The target is the Microcin J25-processing protein McjB C-terminal domain-containing protein from Pseudomonadota.

Target sequence: MDIERVILAAKLGRARKDAQVDTCSVFAAALYDLLSERGIHRTIVTAVKKGFQAWAHSVIEVEGRYYDSLGEFSAAIYRDRARIHPSVSLDIAYVPDSRDDCYEEEFVEMYNFYLKMLTKAAV

Starting nanobody sequence: QLQLVESGGGLVQAGGSLRLSCTASGSTRNMGWFRQGPGKEREFVAYIGRSPSSTYYADSVKGRFTISRDNAKNTLYLQMNSLKSEDTAVYYCAASRPGSANFSVWGKGTRVTVSS

The predicted pose of the binder on its target:
């Protein structure tokens, strides 16, 4: 399966941006479950940007590559997305996380939406 | 509103130890410790996921500091051993809300001063 193609084909509408920040672990859980159903080895990871304007973000690791709601994720791709000058050091650590800790009951409807759209795009 | 309150900071001799605590007023997912030394930018110290085994440390504190949490008490800890003058900083607790990994909630900080 071409994971990036499926992500980009999914009709997430406005929720695609929400999955970059406010619901990133909900999206990651849905992608995790899609890949599980397809027998694809995957890990939920938290990307931690260290230093100035530190942040953290939920992504899926498959065979050394990372994915989020905008497709493939890497330090280079994030630098381009965030328009970070090439001279600025960008230090990202990837910390394994748990599928079971991605969201609570209040997010079940959002999870179902992400899983539905990803499943449709994967046909 | 989710609030984070740090405690446990103070003055300690180099080589000594301190334990910081951070109590959250509600549900959190990921938590972390950050610090800001005099004249420096805020830097990452340690991360812990909702699962206590999901931890990560900055190279400068690895082996000396231990992050842990008690989810039943909504409390995050930082055990700091073998303290150095370079560890002098205001230490901040940060957390993500459920559904996200982003550190959107921050405490006001607790000051740690390491004297030689």
């Amino acid at each position: 399966m071409d994971i990036e193609r499926v992500i980009l084909a999914a009709k997430l509408g406005r929720a695609r941006k929400d999955a970059q920040v406010d619901t990133c672990s909900v999206f990651a859980a849905a992608l995790y479950d899609l890949l599980s159903e397809r027998g694809i080895h995957r890990t939920i990871v938290t990307a931690v940007k260290k230093g100035f304007q530190a942040w953290a973000h939920s992504v899926i690791e498959v065979e050394g590559r990372y994915y989020d709601s905008l497709g493939e994720f890497s330090a280079a791709i994030y630098r381009d997305r965030a328009r970070i000058h090439p001279s600025v050091s960008l230090d990202i650590a990837y910390v394994p996380d748990s599928r079971d800790d991605c969201y609570e009951e209040e997010f079940v409807e959002m999870y179902n939406f992400y899983l539905k759209m990803l499943t449709k795009a994967a046909v | 509103q989710l609030q984070l309150v740090e405690s446990g900071g103070g003055l300690v001799q180099a080589g000594g130890s301190l334990r910081l605590s951070c109590t959250a007023s509600g549900s959190t997912r990921n938590m972390g410790w950050f610090r800001q030394g005099p004249g420096k930018e805020r830097e990452f110290v340690a991360y812990i996921g909702r699962s206590p085994s999901s931890t990560y440390y900055a190279d400068s504190v690895k082996g000396r500091f231990t992050i842990s949490r008690d989810n039943a008490k909504n409390t995050l800890y930082l055990q700091m051993n073998s303290l150095k003058s370079e560890d002098t900083a205001v230490y901040y607790c940060a957390a993500s809300r459920p559904g996200s990994a982003n550190f959107s909630v921050w405490g006001k900080g607790t000051r740690v001063t390491v004297s030689s």

All structures and binding outcomes here are computed predictions, and none has been measured.

## Design 1: G99K

The binder's Gly99 makes backbone hydrogen bonds with target Cys24 and Ser25. Is binding impaired by G99K?

Yes, it is predicted to be impaired, so the starting sequence remains the baseline. Lysine gains a salt bridge with target Asp100 and packs against Val26 and Phe107, but the bond to Cys24 disappears. The close backbone fit may matter more than the added contacts.

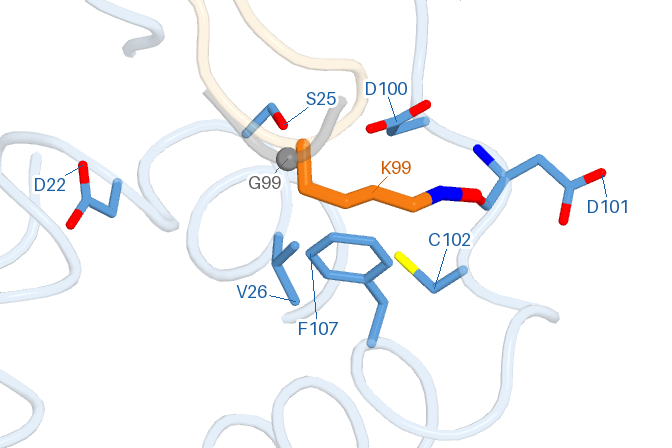
G99K near target Ser25, Val26, Asp100 and Phe107, with the old side chain gray, the new one orange and target residues blue. The close-ups each come from a single predicted structure, whose polar contacts are dashed; only those that persist from model to model count as bonds in the text.

## Design 2: G99F

G99F puts an aromatic ring at that same backbone-bonded glycine. Can it be regarded as beneficial for engaging the target?

No, it is predicted to be strongly detrimental. Phenylalanine meets target Asp22 and Phe107, and its backbone bonds to Thr23 instead of Cys24 and Ser25. Making room for a side chain seems to shift the loop.

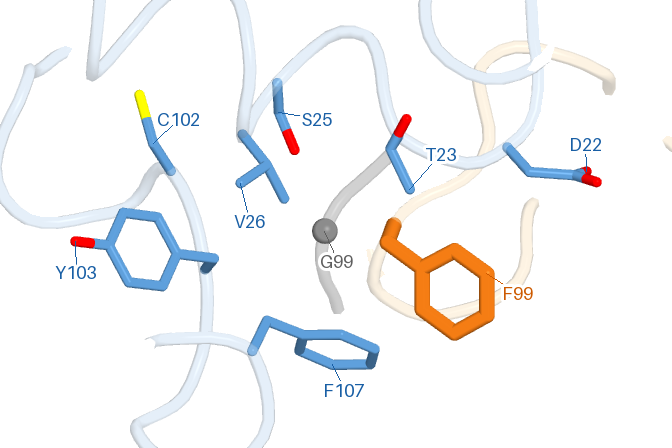
G99F beside target Asp22, Thr23, Ser25 and Phe107.

## Design 3: S104P

Binder Ser104 has no lasting contact with the target. Would you expect S104P to destabilise the complex?

Yes, the modelled complex is less stable. Proline makes no lasting contact either, so the contacts offer no explanation, though it may constrain the binding loop unfavorably.

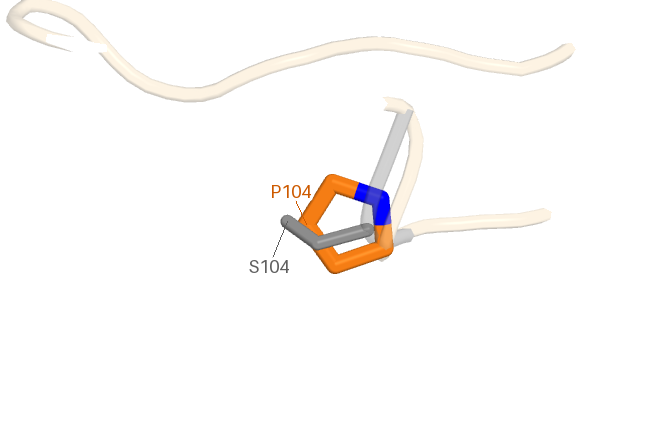
S104P, with no target residue close enough to show.

## Design 4: N30Q

Binder Asn30 only grazes target Thr46 and Asp97. Does lengthening it with N30Q impair binding?

Yes, predicted binding is weaker, even though glutamine hydrogen-bonds to both residues. The cost of immobilising a longer polar side chain and stripping away its water may outweigh those bonds.

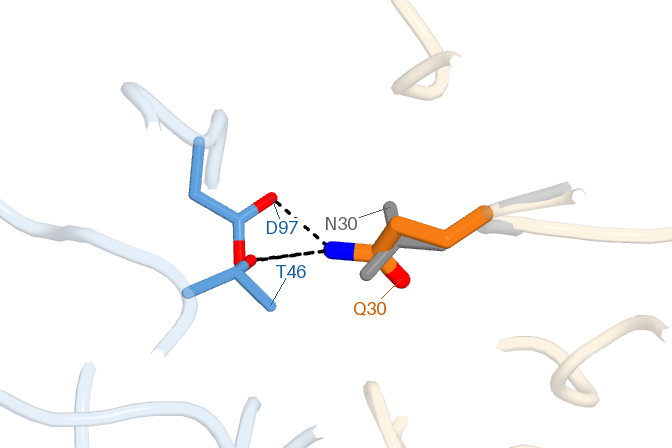
N30Q beside target Thr46 and Asp97.

## Design 5: Y47A

Binder Tyr47 rests against target Thr46, Val48 and Val95, and hydrogen-bonds to Thr46. Is Y47A beneficial for engagement?

No, it is computed to be highly detrimental. Alanine holds none of these contacts, probably because its methyl group cannot reach the largely nonpolar patch that the ring covers.

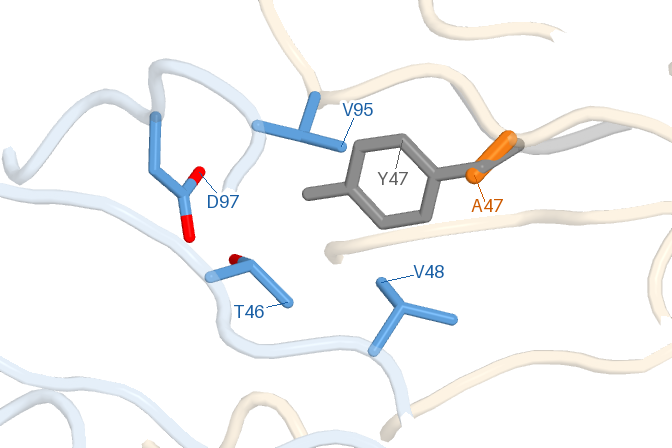
Y47A facing target Thr46, Val48 and Val95.

## Design 6: P98Y

Binder Pro98 lies against target Glu104. Would you expect P98Y to destabilise the complex?

Yes, a large loss of stability is predicted. Tyrosine hydrogen-bonds to target Glu104 and packs against it, Glu106 and Phe107. However, binder Gly99 loses its pairing with the backbone of target Cys24 and Ser25, and binder Arg29 loses its salt bridge to target Asp97. The new contacts apparently come at the expense of the loop's seating.

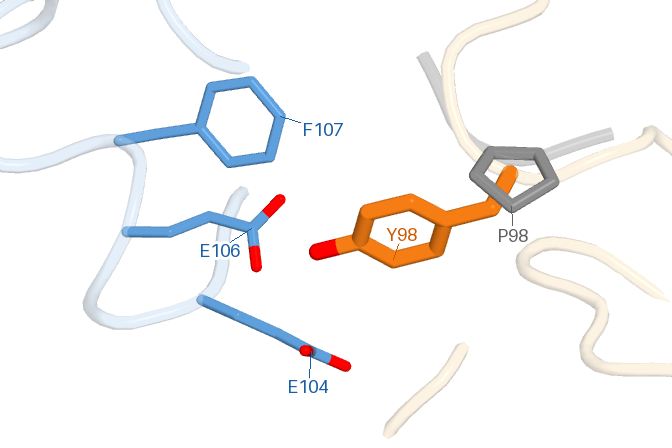
P98Y near target Glu104, Glu106 and Phe107, with the old binder laid onto the new pose.

## Design 7: A101G

Binder Ala101 nestles against target Ala56, His57 and Ser58. Is binding impaired by A101G?

Yes, the prediction is weaker binding. Glycine only brushes those residues and target Cys24. The alanine methyl probably fills a small space against this strand, and may also steady the loop.

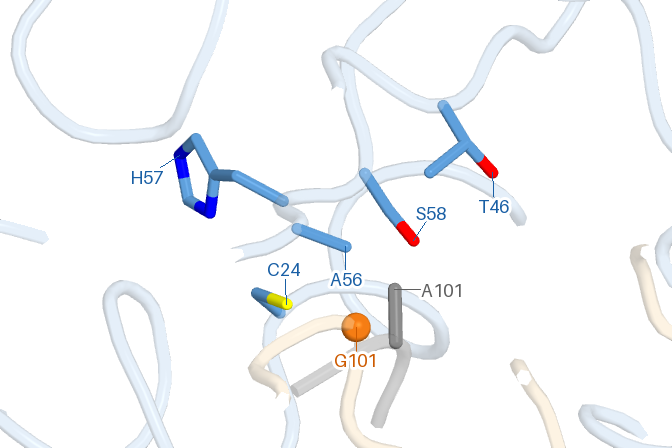
A101G beside target Cys24, Ala56, His57 and Ser58.

## Design 8: Y47D

Y47D replaces the binder ring covering target Thr46, Val48 and Val95 with a short acid. Can this count as beneficial?

No, it is predicted to be very detrimental. No reliable bound arrangement emerges, so the new contacts are unknown. A charge would plausibly be costly beside two valines, especially with target Asp97 nearby.

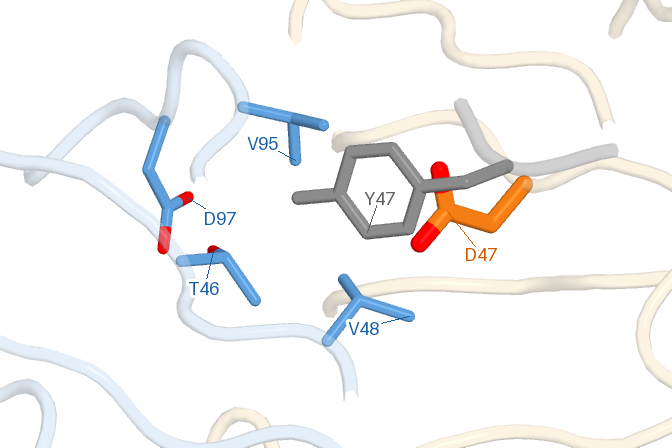
Y47D with target Thr46, Val48, Val95 and Asp97.

## Design 9: R29L

Binder Arg29 forms a salt bridge with target Asp97, bonds to the backbone of Asp101, and touches Asp101 and Cys102. Would you expect R29L to destabilise the complex?

No, predicted stability stays about the same, and the baseline is kept. Leucine merely skims target Ser25, Asp100 and Cys102, which suggests that arginine's polar contacts bring little net benefit.

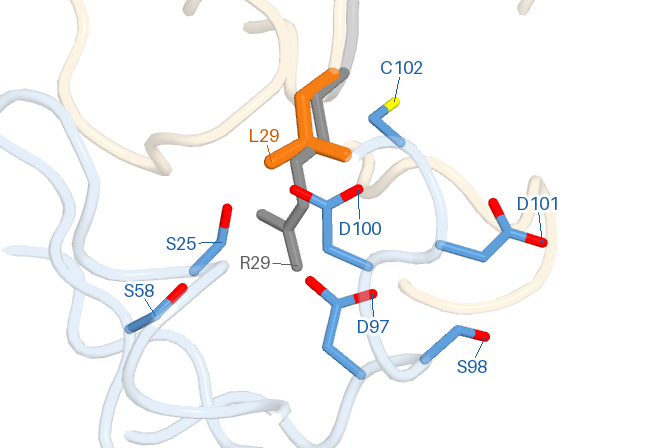
R29L among target Ser25, Asp97, Asp100, Asp101 and Cys102.

## Design 10: T55G

Binder Thr55 makes no persistent target contact. Does T55G impair binding?

Yes, modelled binding suffers. Glycine makes no persistent contact either, but binder Ser54 loses its hydrogen bond to the backbone of target Pro96, while binder Pro98 gains contact with target Asp101. Added flexibility may loosen the segment that positions the serine.

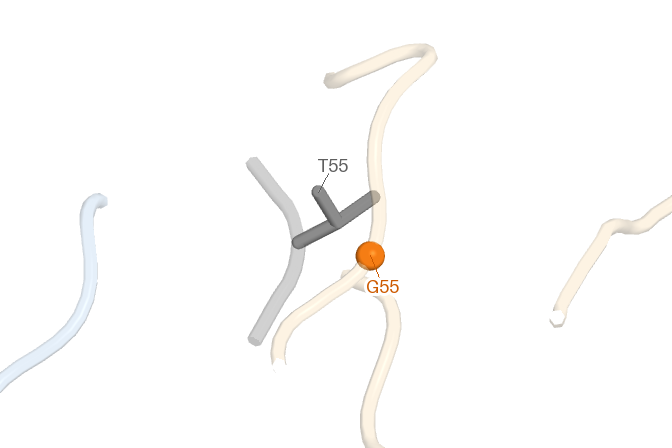
T55G, with no target residue near enough to draw.

## Design 11: P98W

P98W replaces the binder proline next to target Glu104 with a double ring. Can it be regarded as beneficial?

No, it is predicted to be detrimental, though less so than tyrosine. Tryptophan contacts target Asp101, Glu104 and Phe107, while binder Arg50 stops packing against that aspartate. Both aromatic changes add contacts yet fare worse, so proline's shaping of the backbone may be what counts.

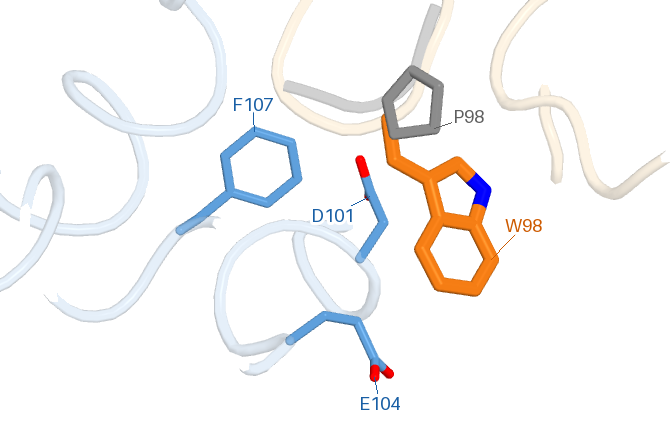
P98W beside target Asp101, Glu104 and Phe107.

## Design 12: A101Y

A101Y greatly enlarges the binder side chain tucked against target Ala56, His57 and Ser58. Would you expect a less stable complex?

Yes, it is predicted to be much less stable. The binder cannot be placed with confidence, most likely because the ring overfills a space suited to a methyl group.

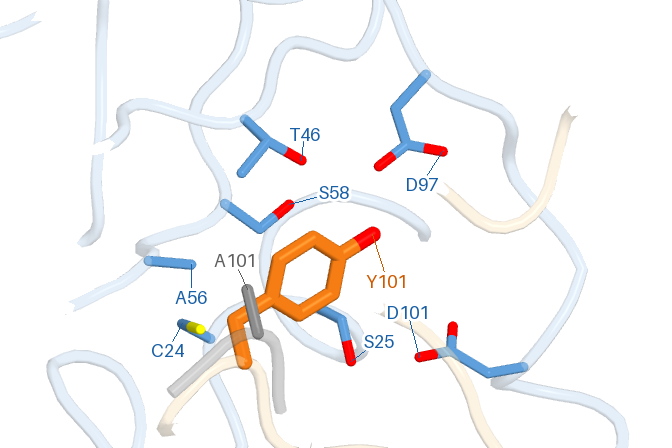
A101Y with target Cys24, Ser25, Ala56 and Ser58.

## Design 13: S51A

Binder Ser51 hydrogen-bonds through its backbone to target Asp101. Is binding impaired by S51A?

No, predicted binding is preserved, and the baseline stays. Alanine has no steady contact, but binder Arg50 gains a salt bridge to target Asp100 and binder Trp106 meets target Ala54. These may offset the lost bond.

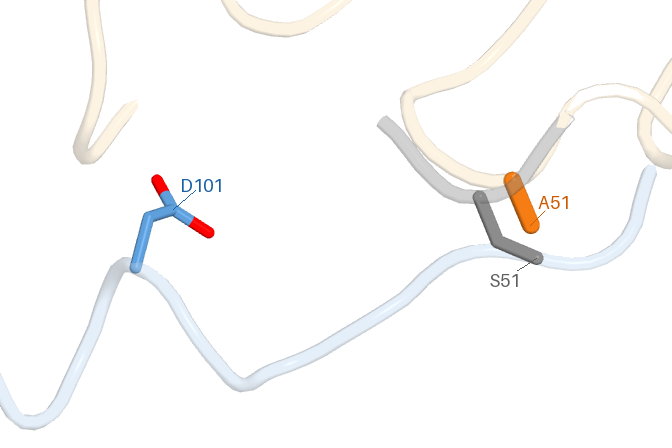
S51A beside target Asp101.

## Design 14: F103L

Binder Phe103 leans on target Trp55 and Ala56. Can F103L be regarded as beneficial for engagement?

Yes, it is predicted to be beneficial, and this design becomes the baseline. Leucine keeps the contact with target Ala56 and gives up Trp55, while binder Ala101 stops packing against target Ala56. These losses do not explain the gain, though a smaller nonpolar side chain may settle more easily here.

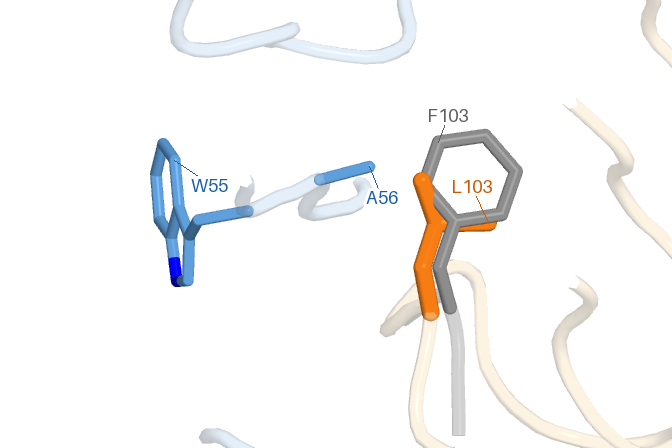
F103L against target Trp55 and Ala56.

## Design 15: A101F

In the baseline carrying F103L, binder Ala101 touches target His57 and Ser58, and its backbone bonds to Ser25. Would you expect A101F to destabilise the complex?

Yes, severe destabilisation is predicted, with no dependable bound structure. Phenylalanine lacks tyrosine's hydroxyl yet also does badly, pointing to bulk as the likely problem.

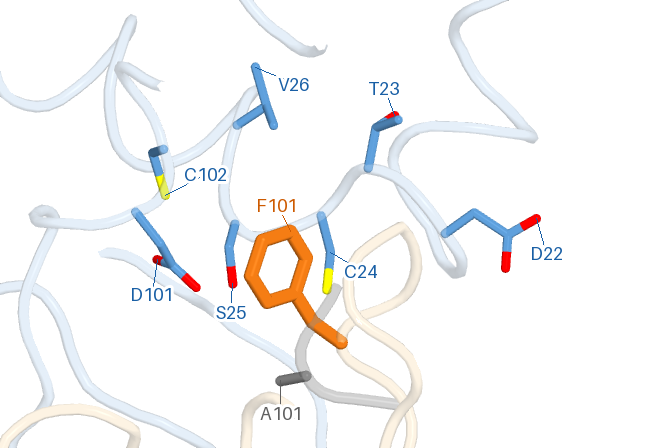
A101F near target Asp22, Thr23, Cys24 and Ser25.

## Design 16: Y47H

Binder Tyr47 still hydrogen-bonds to target Thr46 and covers Thr46, Val48 and Val95. Is binding impaired by Y47H?

Not at all; predicted binding is enhanced, and Y47H joins F103L in the baseline. Histidine packs only against target Val48. Binder Glu41 also loses contact with target Phe52, and target Lys50 loses its packing with binder Phe44 and its hydrogen bond with binder Tyr56.

The contacts alone do not account for the improvement. Taken with the alanine and aspartate results, it suggests that a ring reaching target Val48 matters, while tyrosine's hydroxyl is dispensable.

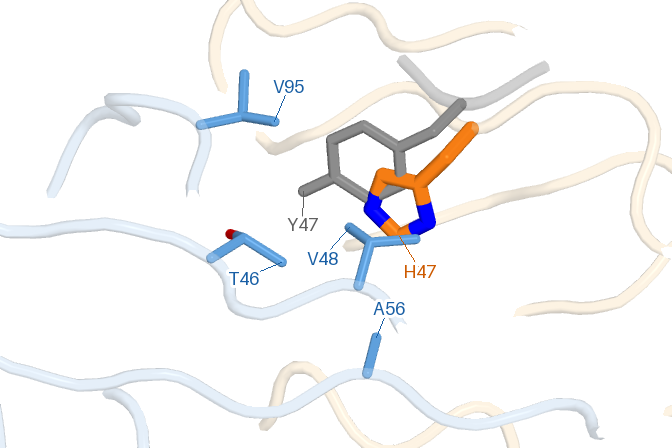
Y47H facing target Thr46, Val48, Ala56 and Val95.

## Design 17: R50K

Binder Arg50 now forms salt bridges with target Asp100 and Asp101, packs against Ser98 and Asp101, and bonds through its backbone to Asp97. Is R50K beneficial?

No, it is computed to be inconsequential, so arginine stays. Lysine keeps the backbone bond and the packing against target Asp101, but neither salt bridge. New hydrogen bonds from binder Asn30 to target Asp97 and from binder Tyr56 to target Lys50 may compensate.

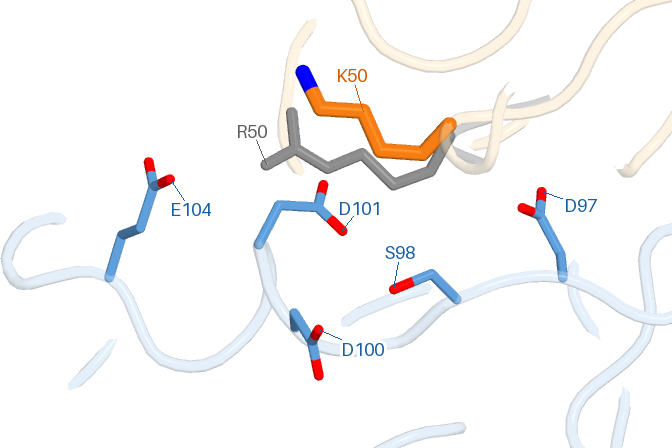
R50K among target Asp97, Ser98, Asp100 and Asp101.

## Design 18: A101S

In this baseline, binder Ala101 sits against target Ala56 and His57, with a backbone bond to Ser25. Would you expect A101S to destabilise the complex?

No, stability is expected to stay about the same, and alanine is retained. Serine keeps the contact with target His57 and trades the others for a hydrogen bond to Ser58. It seems small enough to fit where aromatic rings cannot.

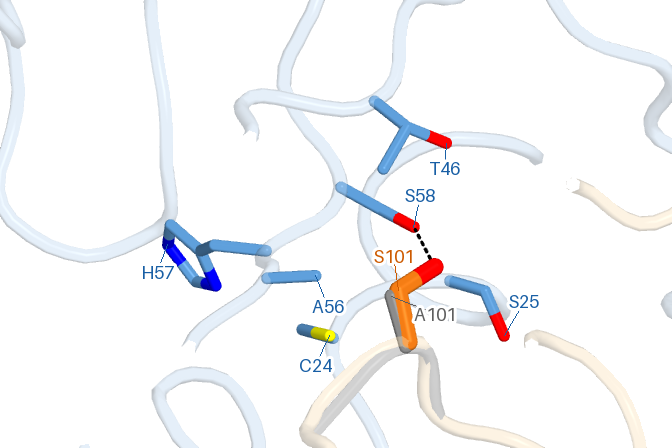
A101S beside target Ser25, Ala56, His57 and Ser58.

## What the target wants

The best design carries F103L and Y47H, and is predicted to bind far better than the starting nanobody, with a confidently modelled interface.

Final sequence: QLQLVESGGGLVQAGGSLRLSCTASGSTRNMGWFRQGPGKEREFVAHIGRSPSSTYYADSVKGRFTISRDNAKNTLYLQMNSLKSEDTAVYYCAASRPGSANLSVWGKGTRVTVSS

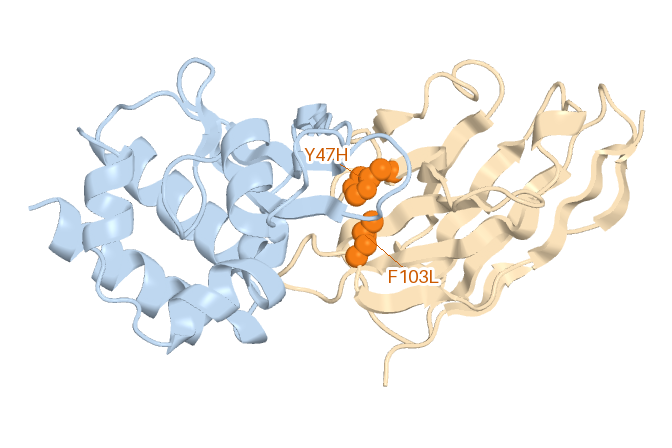
The whole final complex, with the target pale blue, the binder pale orange and the changed side chains, His47 and Leu103, as orange spheres.

The predictions favor a compact binder loop fitted closely against target Cys24, Ser25 and the strand around Ala56. In the binder, that means proline at 98, glycine at 99 for backbone pairing, alanine or serine at 101, and leucine over phenylalanine at 103. At binder position 47 they favor a ring against target Val48, with histidine the best of those tried.

Binder Arg29 and Arg50 face the target's acidic stretch from Asp97 to Asp101, but their salt bridges appear negotiable, since leucine at 29 and lysine at 50 are each tolerated.

The predictions argue against bulk at binder positions 98, 99 and 101, alanine or aspartate at 47, and glutamine at 30. They also disfavor glycine at 55 or 101 and proline at 104, which may disturb loop shape. Against this target, preserving the backbone fit appears to be worth more than adding contacts.